# Exploring a nanobody interface with a STAS domain-containing protein

The target is a STAS domain-containing protein from Arsenicicoccus.

Target sequence: MTVQLTHSVADDERLVLHARGALDIAETPRLAQAIDHIVAAGGRRLALDLTDLEFIDSTAIDAVVPRVRALRQLGGDLVVVASAERIVRPFVVSGTDRVLAIVGSLADADPRTELERARHRRRTGRQPAGPSADRAVRRKAS

Starting nanobody, numbered sequentially along the chain: EVQLVESGGGLVQAGGSLRLSCVASGITIENHFMAWYRQPPGNERDWVATILGSLTQYADSVKGRFTVSRDNAKNTLYLQMNSLEPEDTATYYCWDVDREIWGQGTLVTVSS

All structures and binding effects here, however plausible, are computed rather than measured.

## 1. D98→S

Q: Will the target be bound less tightly after D98→S in the nanobody's CDR3?

A: No, more tightly, the prediction says. D98 forms a hydrogen bond with H7, on a target strand, whereas serine only grazes that histidine. The contacts do not explain the gain, though a small, neutral side chain may cost less to shield from water than a charged one. This candidate becomes the template, the design on which further substitutions are made.

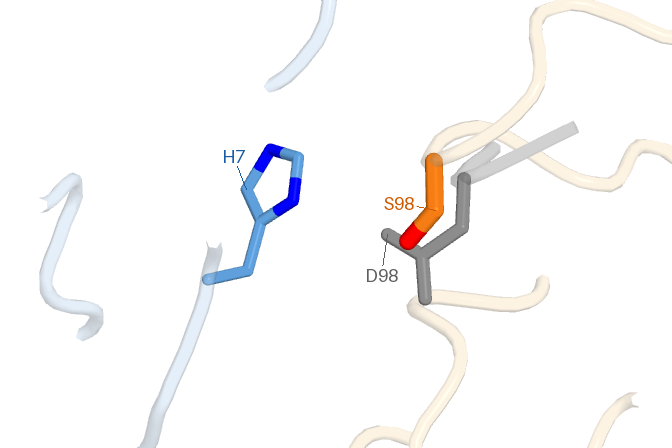
D98→S beside target H7, with the old side chain gray, the new one orange and target residues blue. Only one of the repeated predictions is pictured each time, with dashes for its possible hydrogen bonds; the text follows the consensus of the predictions, so the two can differ.

## 2. L52→W and S98→T

Q: Would swapping the template for a candidate with L52→W in CDR2 and S98→T in CDR3 improve our hit?

A: No, it is a large predicted setback. L52 rests against target strand residues H7, S8 and V9, and S98 brushes H7. With both replaced, the nanobody cannot be placed reliably. Tryptophan may be too bulky here, but the two effects cannot be separated.

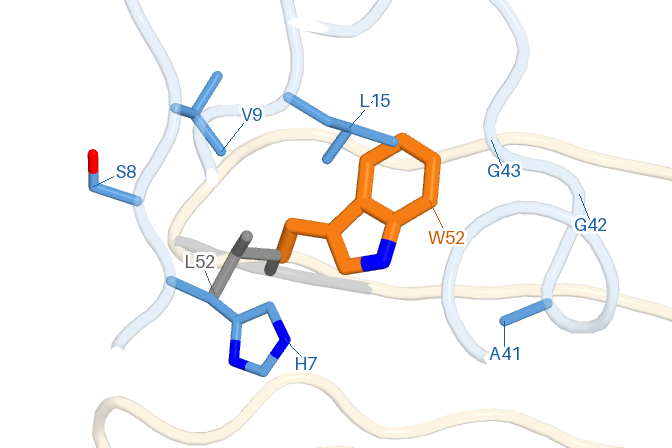
L52→W laid onto the template's pose, near target H7, S8, V9 and L15.

## 3. F33→L and R99→T

Q: What's the binding verdict on F33→L in CDR1 together with R99→T in CDR3?

A: Favorable: stronger predicted binding. F33 touches target H7, I38 and A41, while the smaller leucine keeps only H7 in this model. Binder residue 99 makes no lasting contact as either arginine or threonine. The contacts offer no clear reason for the gain, and neither substitution can claim it alone. Both join the template.

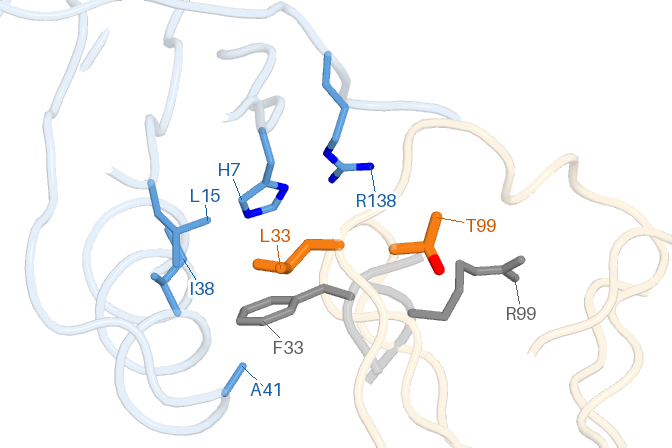
F33→L and R99→T, with target residues including H7, I38 and A41.

## 4. E100→D

Q: Does E100→D in CDR3 loosen the hold on the target?

A: No, it is predicted to tighten it. Both acids lie against H37 on the target helix. Aspartate carries the same charge on a shorter side chain, so it may give up less flexibility on binding. D100 is carried forward.

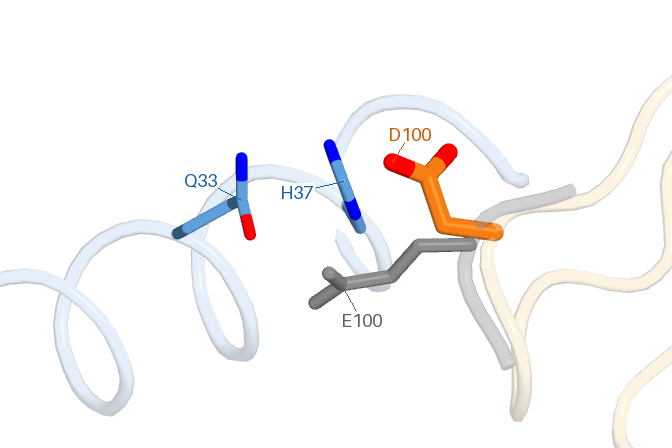
E100→D near target Q33 and H37.

## 5. L52→R

Q: Would the CDR2 substitution L52→R give us a better hit than the template?

A: No, the prediction is a severe setback. Leucine nestles against target H7, S8, V9 and L15, while the arginine candidate has no trustworthy placement. A long, charged side chain probably suits this partly nonpolar patch poorly. L52 stays.

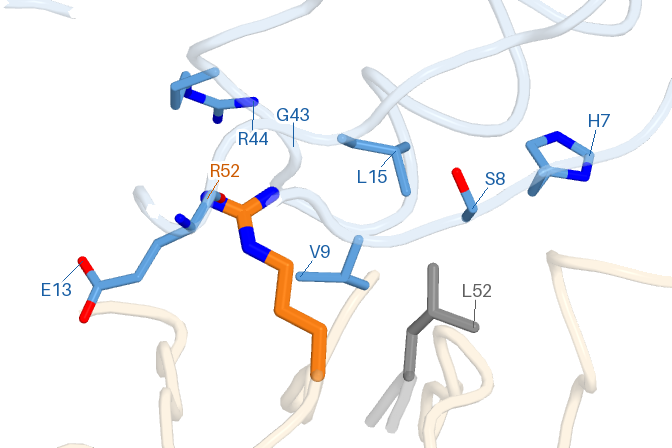
L52→R among target residues including H7, S8, V9 and L15.

## 6. D100→Y

Q: What's the binding verdict on D100→Y in CDR3?

A: Unfavorable: much weaker computed binding. Tyrosine still meets target H37, but binder W95 loses its contact with target A40. The large ring may disturb the neighboring fit, and removing the negative charge may also matter. The template keeps D100.

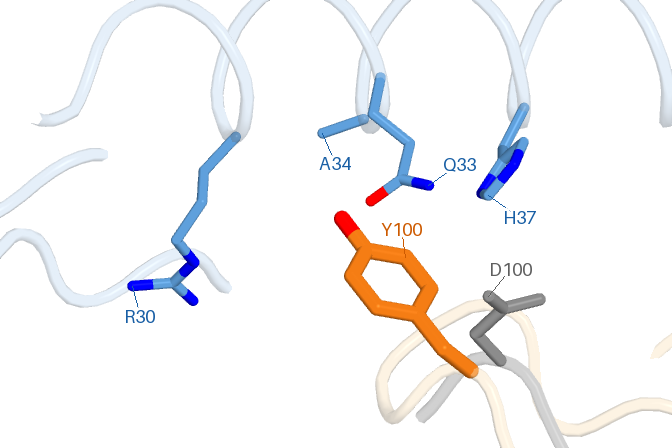
D100→Y with target R30, Q33, A34 and H37.

## 7. S54→N

Q: Will the target be bound less tightly after S54→N in CDR2?

A: No, about equally tightly, by prediction. Neither serine nor asparagine makes steady contact with the target, which probably explains why exchanging these polar residues matters so little. The template is unchanged.

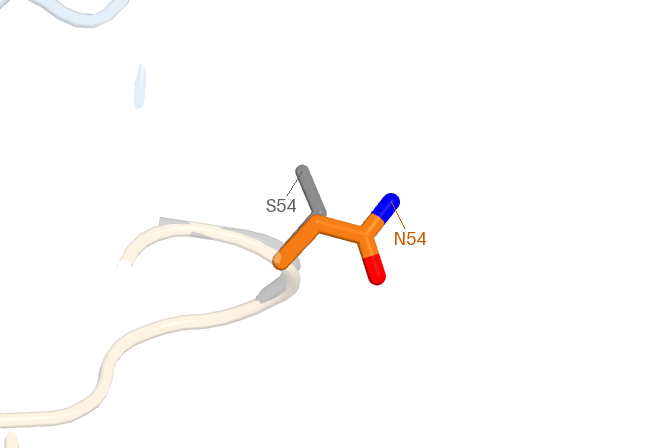
S54→N, with no target residue close enough to draw.

## 8. D100→R

Q: Would trading the template for the CDR3 candidate D100→R improve our hit?

A: No, a major setback is predicted. Arginine keeps the contact with target H37 and adds a hydrogen bond to Q33, but it also brings a positive charge close to target R30. Repulsion plausibly outweighs the new bond, so an added contact need not help. D100 remains.

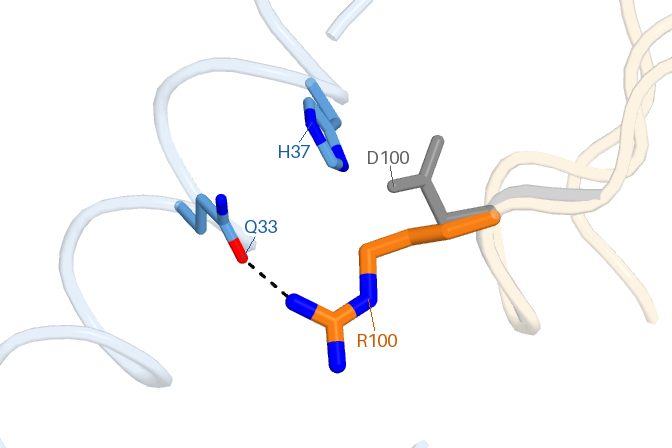
D100→R near target Q33 and H37, with the old binder laid onto the new pose.

## 9. L52→P

Q: What's the verdict on L52→P in CDR2?

A: Unfavorable: far weaker predicted binding. Leucine's fit against target H7, S8, V9 and L15 gives way to an uncertain binding arrangement. Proline is nonpolar too, but it has less reach and constrains the backbone, so hydrophobicity alone seems insufficient here. The template retains leucine.

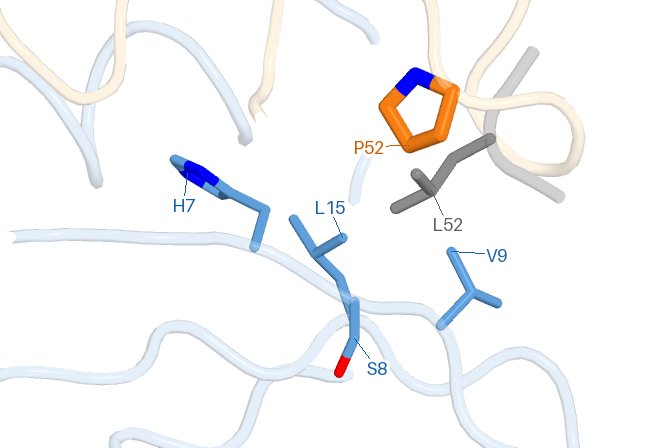
L52→P beside target H7, S8, V9 and L15.

## 10. L55→Y

Q: Will the nanobody grip less tightly after L55→Y in CDR2?

A: No, its modelled grip is tighter. L55 contacts target strand residues V9, E13 and L15. Tyrosine keeps V9 and L15 but not E13, and binder L52 also loses touch with target L15. The broad ring may cover the nonpolar side chains better, although the contacts alone do not account for the gain. Y55 enters the template.

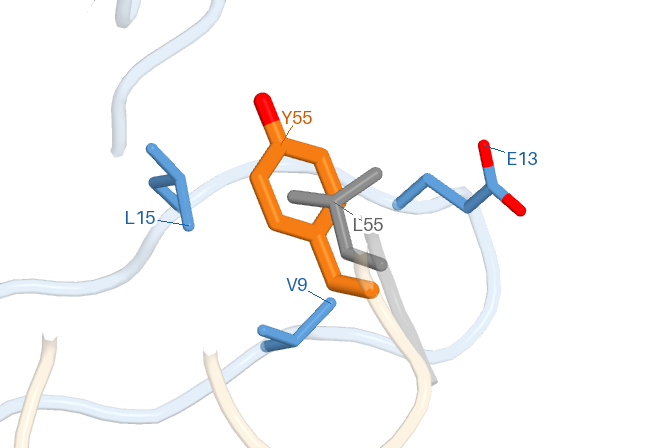
L55→Y with target V9, E13 and L15.

## 11. Y55→P and W95→F

Q: Would combining Y55→P in CDR2 with W95→F in CDR3 improve on the template?

A: No, it is a large computed setback. In the template, Y55 covers target V9 and L15, while W95 lies against target helix residues H37, A40 and A41. The candidate finds no convincing position on the target. Shrinking both side chains may undermine both patches, but the share of each is unknown. Neither substitution is kept.

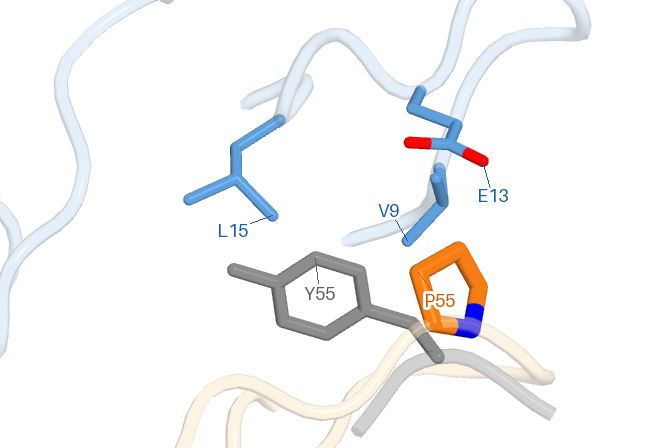
Y55→P with target V9, E13 and L15.

## 12. Y55→L and S98→N

Q: What's the binding verdict on Y55→L in CDR2 plus S98→N in CDR3?

A: Unfavorable: binding is expected to be much weaker. Leucine touches target V9 and L15 and regains E13. S98 hydrogen-bonds to target H7 in the current template, as does asparagine, so the contacts leave the drop unexplained. Candidate 10 suggests that returning to leucine costs something, and asparagine may add to that cost. The template stands.

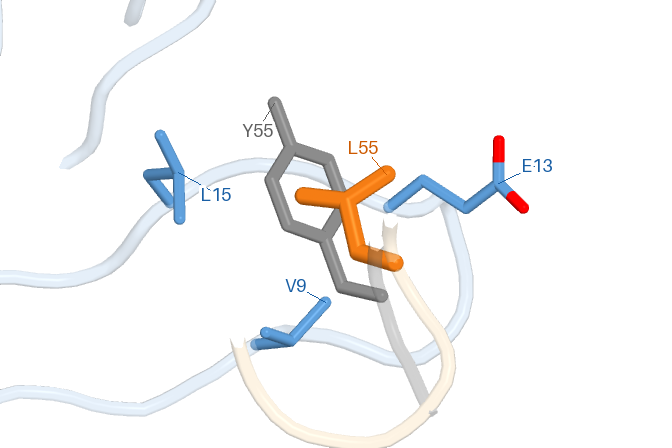
Y55→L with target V9, E13 and L15.

## 13. Y55→T

Q: Will the target be held less tightly after Y55→T in CDR2?

A: Yes, less tightly, according to the prediction. Threonine keeps tyrosine's contact with target V9 but loses L15. It is probably too short to span this nonpolar surface. Y55 stays.

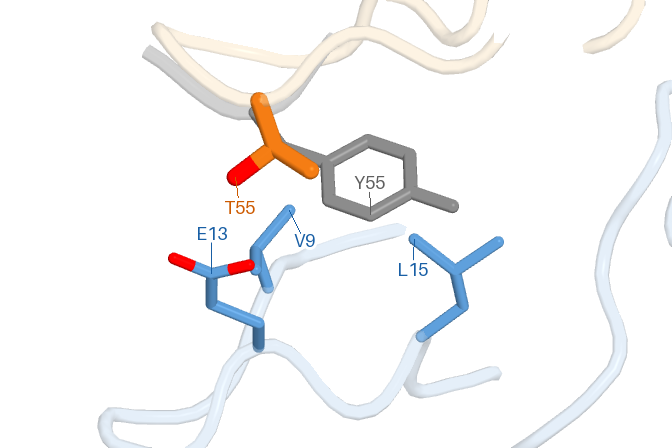
Y55→T with target V9, E13 and L15.

## 14. A35→M

Q: Would adopting A35→M in CDR1 improve our hit?

A: No, it is a steep predicted setback. Binder A35 only just reaches target A41, and with methionine no dependable complex emerges. A light contact need not mean spare room: the longer side chain may crowd the target helix or neighboring binder residues. Alanine is retained.

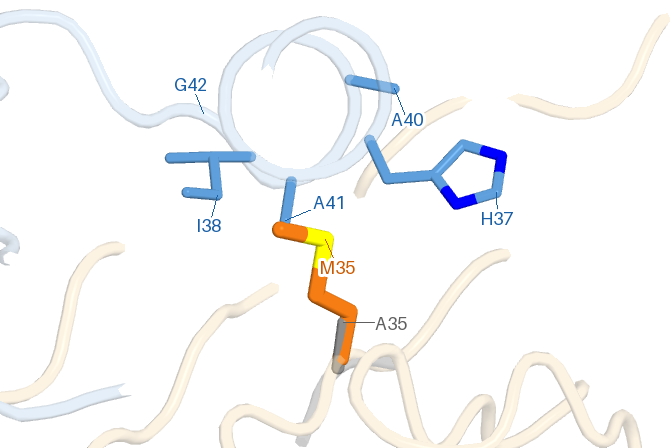
A35→M laid onto the template's pose, near target H37, I38, A40, A41 and G42.

## 15. W95→S

Q: What's the binding verdict on W95→S in CDR3?

A: Unfavorable: weaker modelled binding. Tryptophan lies across target H37, A40 and A41, whereas serine makes no stable contact. Binder Y37 also loses its packing and backbone hydrogen bond with target A40. Binder V97 gains contact with target A41, apparently too little to compensate. The large ring seems to support its neighbors as well as cover the helix, and W95 stays.

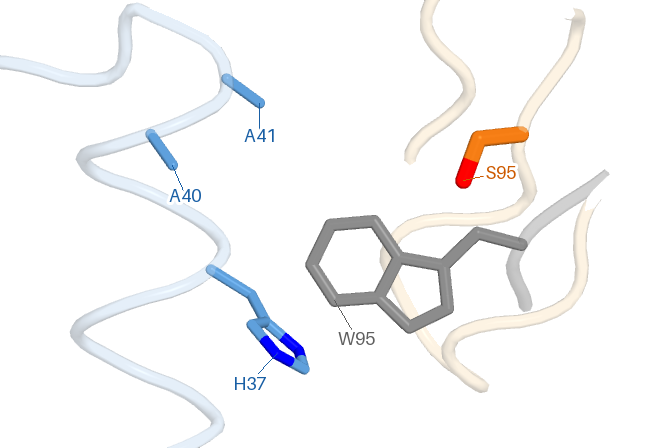
W95→S with target H37, A40 and A41.

## The resulting design

The best design is candidate 10, which carries F33→L, L55→Y, D98→S, R99→T and E100→D. It is predicted to bind far better than the starting nanobody, with a confidently modelled interface.

Final sequence: EVQLVESGGGLVQAGGSLRLSCVASGITIENHLMAWYRQPPGNERDWVATILGSYTQYADSVKGRFTVSRDNAKNTLYLQMNSLEPEDTATYYCWDVSTDIWGQGTLVTVSS

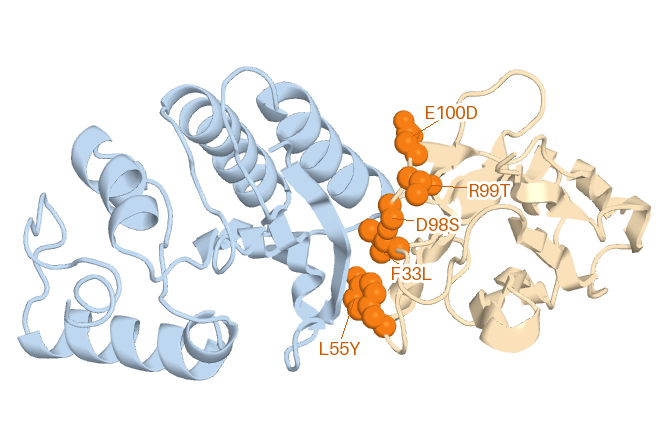
The whole final complex, with the target pale blue, the binder pale orange and side chains that differ from the start as orange spheres.

## What this target wants from a binder

Along the target strands, the predictions favor leucine at binder position 52, against H7, S8 and V9, and tyrosine at 55, spanning V9 and L15. Small, neutral serine is favored at 98, beside target H7. Binder L33 touches target H7 and I38 in the final model, though it is only tested together with T99.

Along the target helix, they favor a large aromatic residue, tryptophan, at binder position 95, a small alanine at 35 and a short acid at 100, next to target H37, which binder V97 also touches. Binder framework residues Y37 and W47, with CDR2's T50, hydrogen-bond to the target backbone at A40 or A41; alternatives there are untested.

The predictions argue against arginine or proline at binder position 52, tyrosine or arginine at 100, extra bulk at 35, and small replacements for the rings at 55 and 95.